# Nanobody variants against an archaeal DUF424 family protein

Target, a DUF424 family protein from Archaea: MQKEKFIAWLKQFSHPVGHTIAACDLPLLGRTLTLNSNGKEISVNAGFYGGKKVTKDELIFHLKRGDFLNLIGQEVVTTAEEIGAAHKESKVFLSSENDEEVPHVQVYKMKI

Starting nanobody (VHH), numbered sequentially along the chain: EVQLVESGGGLVQAGGSLRLSCVASGIDISNDILAWYRQPPGNERDWVATIIFDLTFYADSVKGRFTVSRDNAKNTLYLQMNSLEPEDTATYYCWDMVNKIWGQGTLVTVSS

Computed backbone of the complex, before any changes:
Amino acid sequence: MQKEKFIAWLKQFSHPVGHTIAACDLPLLGRTLTLNSNGKEISVNAGFYGGKKVTKDELIFHLKRGDFLNLIGQEVVTTAEEIGAAHKESKVFLSSENDEEVPHVQVYKMKI
Amino acid sequence: EVQLVESGGGLVQAGGSLRLSCVASGIDISNDILAWYRQPPGNERDWVATIIFDLTFYADSVKGRFTVSRDNAKNTLYLQMNSLEPEDTATYYCWDMVNKIWGQGTLVTVSS
Repeated sequence: MQKEKFIAWLKQFSHPVGHTIAACDLPLLGRTLTLNSNGKEISVNAGFYGGKKVTKDELIFHLKRGDFLNLIGQEVVTTAEEIGAAHKESKVFLSSENDEEVPHVQVYKMKI
Repeated sequence: EVQLVESGGGLVQAGGSLRLSCVASGIDISNDILAWYRQPPGNERDWVATIIFDLTFYADSVKGRFTVSRDNAKNTLYLQMNSLEPEDTATYYCWDMVNKIWGQGTLVTVSS
């Protein structure tokens, strides 16, 4: 069984209002992407996303624990949607230099 | 060089208003995790407000009176302070959690 592949970069931030998980697909770290809706450049900043490499199981563990999620890339966004941590309607799309479409989602989990 | 510079502090009468600014240089604060803290004379630094993505959060003591906002085009974090009370007297600091940088502070004095 091949279960130990890293699929993402992940960084955690703890602050008075909760725990933030920032994650991106491995190839995206350090890249600049363009938001399709308005052409704004979005940097996949290593200071925000570039903590440690994680497997899919590790990613799922953190996605379930985070109060705020900032996710960029097909692998991390699809994983969040699969486990119900993000709604499919919440994502926006970015473009790479090669016109590749890259999903991006930001989640705040409601506390009821 | 990465810097946060607060401004807008001063002397104001109770019931008055001030707007504080925190201008960032050397970093892009878009989609950063940013906060305001304050340090009353002779006391510890207390959390005031946080902005995460497009969401804002406030300490109970300032809810309904203070508003935090971000202008990404000006790379600036704001704190609008209304209905000021003498207990709001403090040095106000902006905090960038991603880059772990404090500003130098701006003094707010509220007189009765």

All structures and binding effects here are model predictions, and experiments might show otherwise.

## 1. V98N

In the starting design, which is the initial reference, CDR3 residue Val98 lies against the target's Phe13 and Phe48. With V98N, the variant is a poorer predicted binder. It cannot be placed reliably on the target, so its contacts are uncertain. A polar amide is probably an unsuitable partner for these phenyl rings.

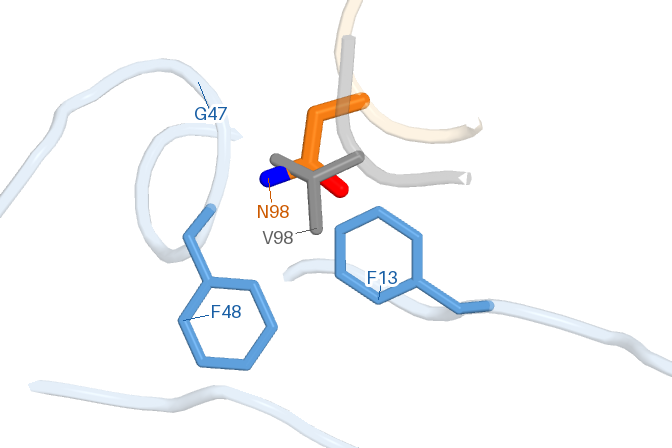
V98N beside target Phe13, Gly47 and Phe48, with the old side chain gray, the new one orange and target residues blue. These views use one predicted model apiece and draw its polar contacts as dashes; only those that persist from model to model count as bonds in the text.

## 2. M97Y

M97Y replaces a CDR3 methionine that runs along target Phe13, Ser14 and His15. The variant ranks higher and becomes the reference. Tyr97 keeps His15 and reaches Pro16, giving up Phe13 and Ser14. A flat ring may cover this strand-to-loop junction better than a flexible chain does.

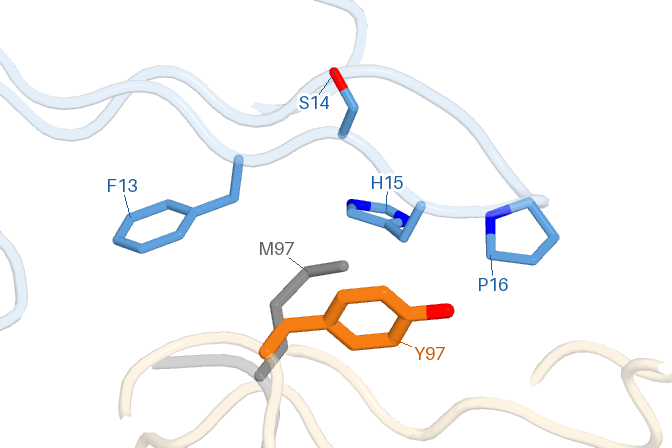
M97Y with target Phe13, Ser14, His15 and Pro16.

## 3. F53M

Phe53, in CDR2, touches target Phe68, Asn70 and Gln106 in the reference. F53M gives a better predicted binder and is carried forward alongside M97Y. Met53 retains Phe68 and Gln106 and exchanges Asn70 for Val107. Its slender, unbranched side chain may follow the surface of these strands more closely than a rigid ring.

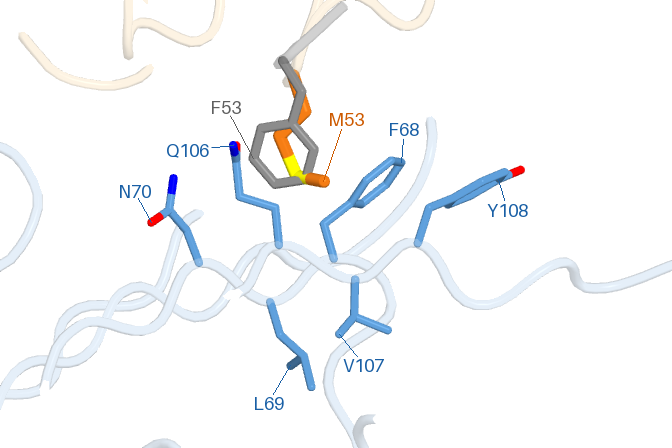
F53M among target Phe68, Leu69, Asn70, Gln106, Val107 and Tyr108.

## 4. I33S

The edit I33S alters a CDR1 isoleucine nestled among target Phe13, His15, Thr20 and Phe48. This variant ranks far lower, and Ile33 stays. The model finds no dependable arrangement for the complex. Serine is small and polar, and probably leaves a largely aromatic hollow unfilled.

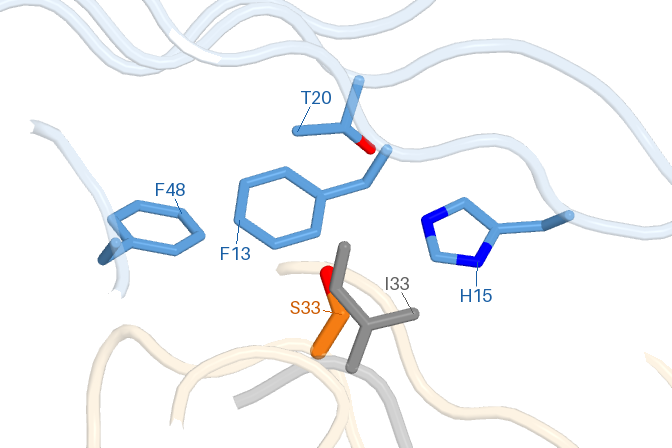
I33S with target Phe13, His15, Thr20 and Phe48.

## 5. F57M

CDR2 residue Phe57 rests on target Val17, Phe68 and Tyr108. Making F57M yields a much poorer predicted binder, which is set aside. Met57 holds Val17 and Phe68 but meets Ile112 in place of Tyr108. Binder Met53 gains target Asn70, and binder Leu55 gains target Phe68, yet these additions apparently cannot replace a ring lying against both target aromatics.

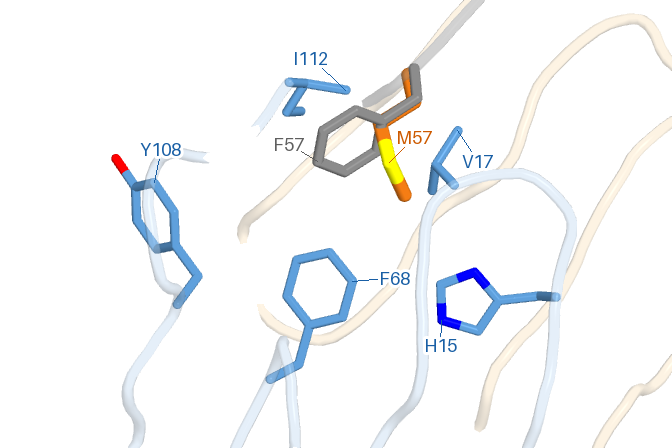
F57M near target His15, Val17, Phe68, Tyr108 and Ile112.

## 6. F57V

F57V puts a short, branched side chain where Phe57 spans target Val17, Phe68 and Tyr108. The result ranks below the reference and is not kept. Val57 reaches only Val17, so lost coverage of the aromatics is the likely cost. Neighboring binder residues may compensate in part: Met53 touches Tyr108, Asp54 makes a backbone hydrogen bond to it, and Leu55 meets Phe68.

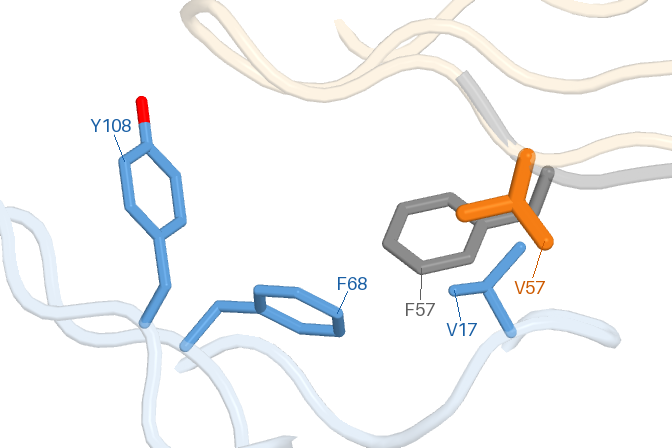
F57V with target Val17, Phe68 and Tyr108.

## 7. F57L

With F57L, leucine takes the place of the ring that contacts target Val17, Phe68 and Tyr108. The variant falls far down the ranking, leaving the reference unchanged. Leu57 touches Val17 and Met110 and neither aromatic, although binder Met53 picks up target Asn70 and binder Leu55 picks up target Phe68. Hydrophobicity alone appears insufficient at this position.

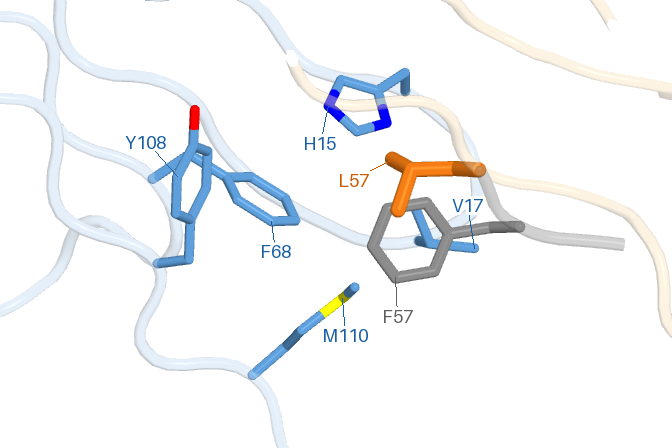
F57L near target His15, Val17, Phe68, Tyr108 and Met110.

## 8. F57H

F57H swaps the phenyl ring lying on target Val17, Phe68 and Tyr108 for an imidazole. This is a far poorer predicted binder, and Phe57 remains. His57 keeps Val17 and Phe68 without reaching Tyr108, and binder Ile52 loses target Thr20. Although aromatic, histidine is probably too small and polar for this patch.

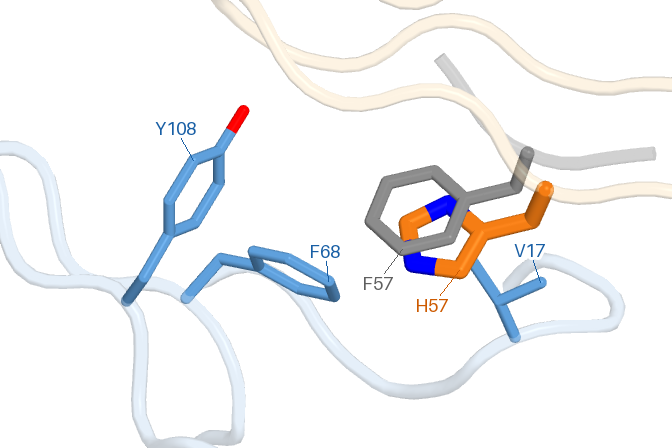
F57H with target Val17, Phe68 and Tyr108.

## 9. M53I

Met53 of the reference contacts target Phe68, Gln106 and Val107. The M53I variant ranks lower and is dropped. Ile53 retains only Gln106, while elsewhere binder Leu55 gains target Phe68 and binder Ile52 loses target Thr20. Branching next to the backbone likely denies isoleucine the reach and flexibility of methionine.

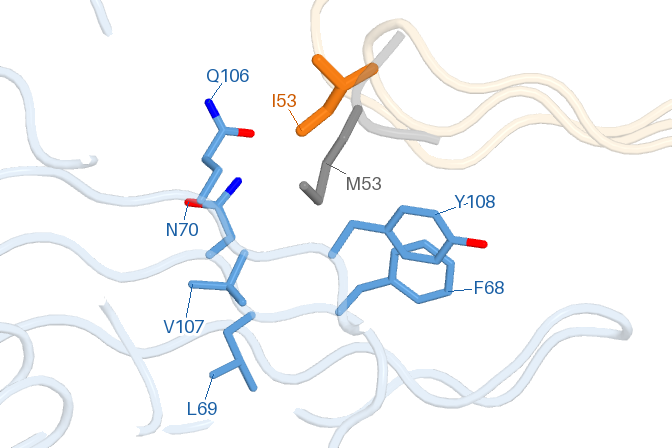
M53I among target Phe68, Leu69, Asn70, Gln106, Val107 and Tyr108.

## 10. N31G

N31G removes the side chain of Asn31, a CDR1 residue in contact with target Phe48. The ranking is essentially unchanged, and the reference keeps asparagine. Gly31 only grazes Phe48, which suggests that the original contact contributes little.

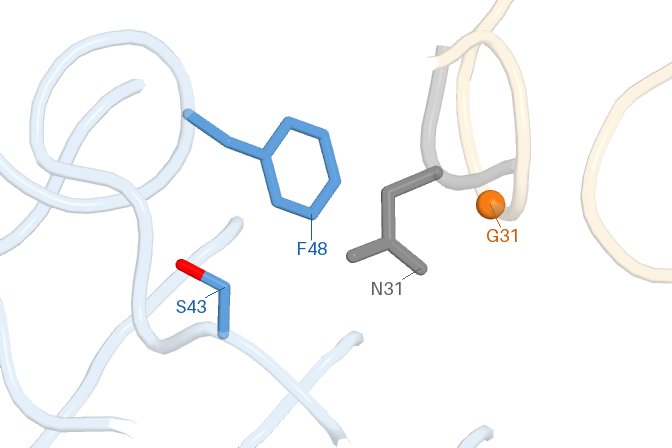
N31G beside target Ser43 and Phe48.

## 11. F57I

In F57I, isoleucine replaces the phenylalanine that bridges target Val17, Phe68 and Tyr108. A much poorer predicted binder results, so the edit is discarded. Ile57 touches Val17 and Phe68 but misses Tyr108. On the binder, Met53 gains target Asn70, Leu55 gains target Phe68 and Ile112, and Ile33 loses target His15. The rearrangement again seems unable to make up for the broad phenyl face.

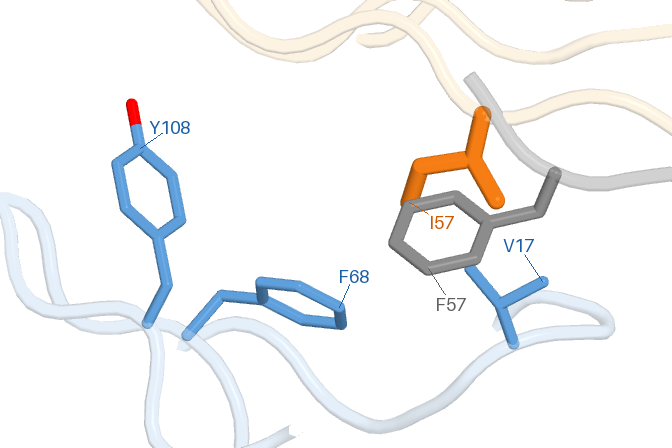
F57I with target Val17, Phe68 and Tyr108.

## 12. I33N

I33N introduces an amide where Ile33 meets target Phe13, His15, Thr20 and Phe48. The variant ranks far below the reference and is not adopted. As with serine, its position on the target is uncertain. Asparagine is closer to isoleucine in size, so polarity, as well as lost volume, is probably costly here.

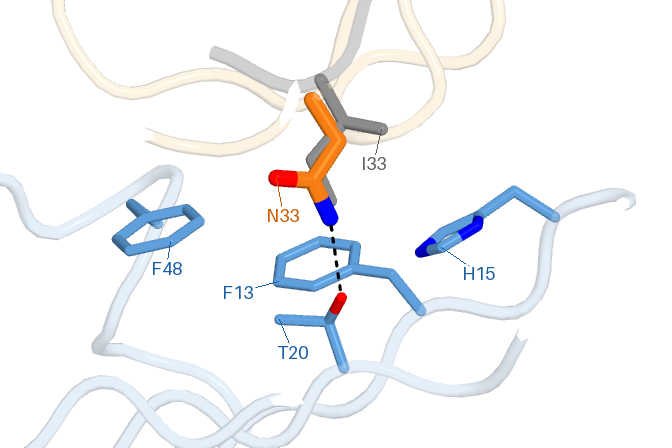
I33N with target Phe13, His15, Thr20 and Phe48.

## 13. I33L

The edit I33L moves the branch point of the side chain that touches target Phe13, His15, Thr20 and Phe48. Variant and reference rank about level, and Ile33 is retained. Leu33 keeps these partners except His15, which binder Ile52 takes up while releasing target Thr20. The site seems to need nonpolar bulk more than one exact shape.

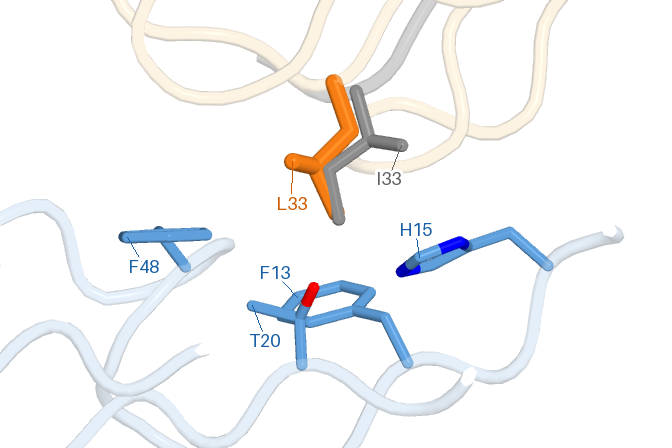
I33L with target Phe13, His15, Thr20 and Phe48.

## 14. I52V

Ile52, in CDR2, sits against target Thr20 and Phe68, and I52V shortens it by one carbon. The variant is a better predicted binder and becomes the reference, retaining M97Y and F53M. Val52 touches only Phe68, and binder Ile33 loses target Phe48. These losses do not explain the gain, though relief of crowding is one possibility.

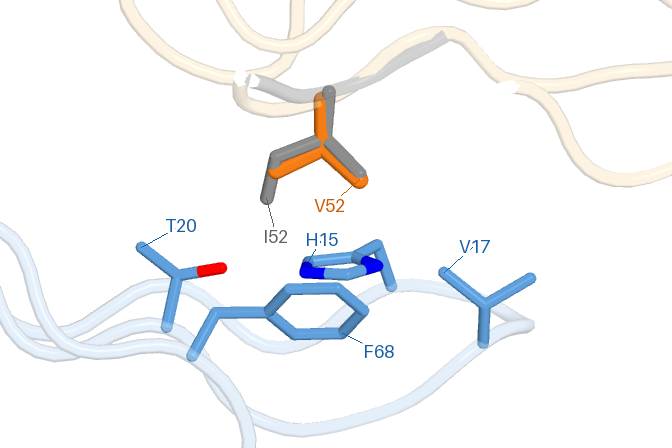
I52V near target His15, Val17, Thr20 and Phe68.

## 15. I33T

In the current reference, Ile33 contacts target Phe13, His15 and Thr20. I33T ranks much lower and is left behind. Thr33 holds only His15, the nanobody shifts on the target, and binder Met53 loses target Val107. Threonine branches like isoleucine but is smaller and polar, supporting the inference that nonpolar bulk here anchors the whole interface.

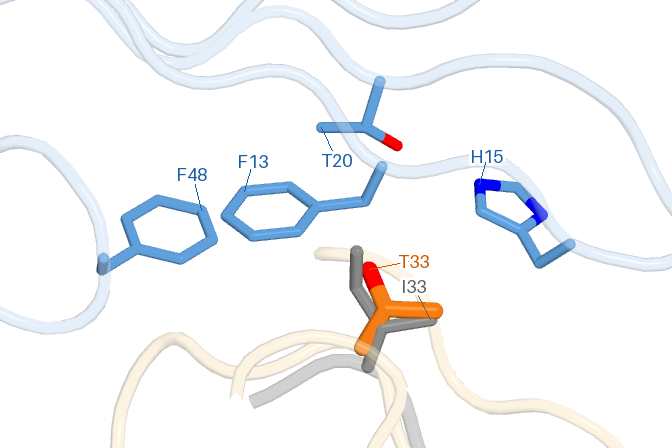
I33T with target Phe13, His15, Thr20 and Phe48.

## 16. Y97H

Y97H changes the CDR3 ring that covers target His15 and Pro16. The ranking hardly moves, so Tyr97 stays. His97 keeps His15 and lets go of Pro16, while binder Thr50 makes contact with target Val17. A ring against His15 may be what matters most, with the Pro16 contact either dispensable or offset.

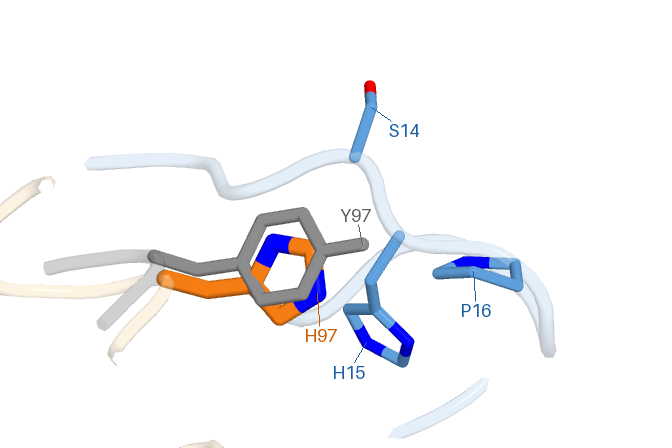
Y97H with target Ser14, His15 and Pro16.

## 17. V98T

V98T substitutes a hydroxyl for one methyl group of Val98, which touches target Phe13 and Phe48. The variant is a poorer predicted binder and goes no further. Thr98 has the same partners and nearly the same shape as valine. The likely penalty is therefore burial of a polar group against phenyl rings, in line with V98N.

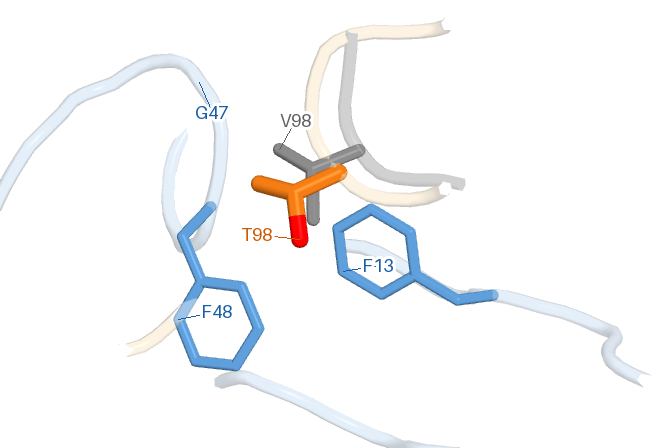
V98T beside target Phe13, Gly47 and Phe48.

## 18. T50I

Thr50, in CDR2, makes only glancing contact with target Pro16 and Val17. With T50I the variant ranks higher and takes over as the reference. Ile50 settles against His15 and Val17. The larger, nonpolar side chain probably fills space that threonine leaves open beside this target loop.

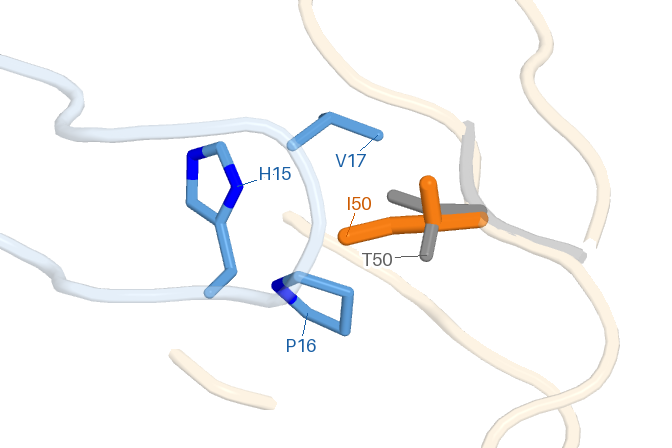
T50I with target His15, Pro16 and Val17.

## 19. F57L

F57L is now made in a reference carrying Val52 and Ile50, where Phe57 still touches target Val17, Phe68 and Tyr108. The variant ranks lower, by a smaller margin than in variant 7, and is not kept. Leu57 contacts only Val17, while binder Met53 gains target Leu69 and Asn70. Losing both aromatic partners appears costly in either background.

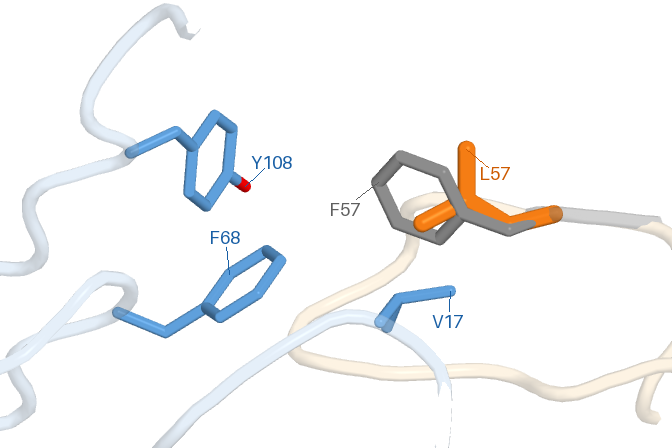
F57L with target Val17, Phe68 and Tyr108.

## The best design and what the target favors

Variant 18 is the best design, combining T50I, I52V, F53M and M97Y. It is a far better predicted binder than the starting nanobody, and its interface is modelled with confidence.

Its sequence is: EVQLVESGGGLVQAGGSLRLSCVASGIDISNDILAWYRQPPGNERDWVAIIVMDLTFYADSVKGRFTVSRDNAKNTLYLQMNSLEPEDTATYYCWDYVNKIWGQGTLVTVSS

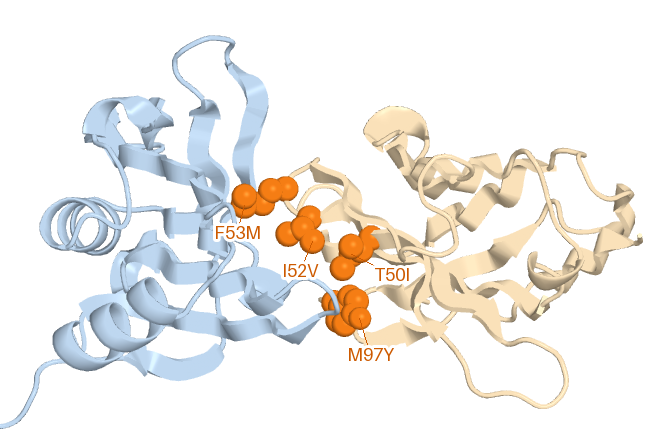
The whole final complex, with the target pale blue, the binder pale orange and side chains that differ from the start as orange spheres.

The predictions favor a mostly nonpolar binder surface that covers two aromatic patches of the target and the loop between them. At the patch containing Phe13 and Phe48, they favor isoleucine or leucine at binder position 33 and valine at 98. Every polar replacement tried at these positions ranks lower, especially at 33. The side chain at nearby position 31 appears to matter little.

At the patch containing target Phe68 and Tyr108, the predictions favor phenylalanine at binder position 57, the only residue tried there that touches Val17, Phe68 and Tyr108 together. Aliphatic side chains and histidine are best avoided at that position. Flexible methionine is preferred at 53 over phenylalanine or isoleucine, and valine at 52 over isoleucine. Binder Leu55 also rests on Tyr108, though it is not varied.

Along target His15, Pro16 and Val17, the predictions favor isoleucine over threonine at binder position 50 and a ring, tyrosine or histidine, at 97. Framework Trp47, also unvaried, covers Pro16 and Val17. Throughout, suitable shape and polarity at the anchoring positions seem to count for more than extra contacts made by their neighbors.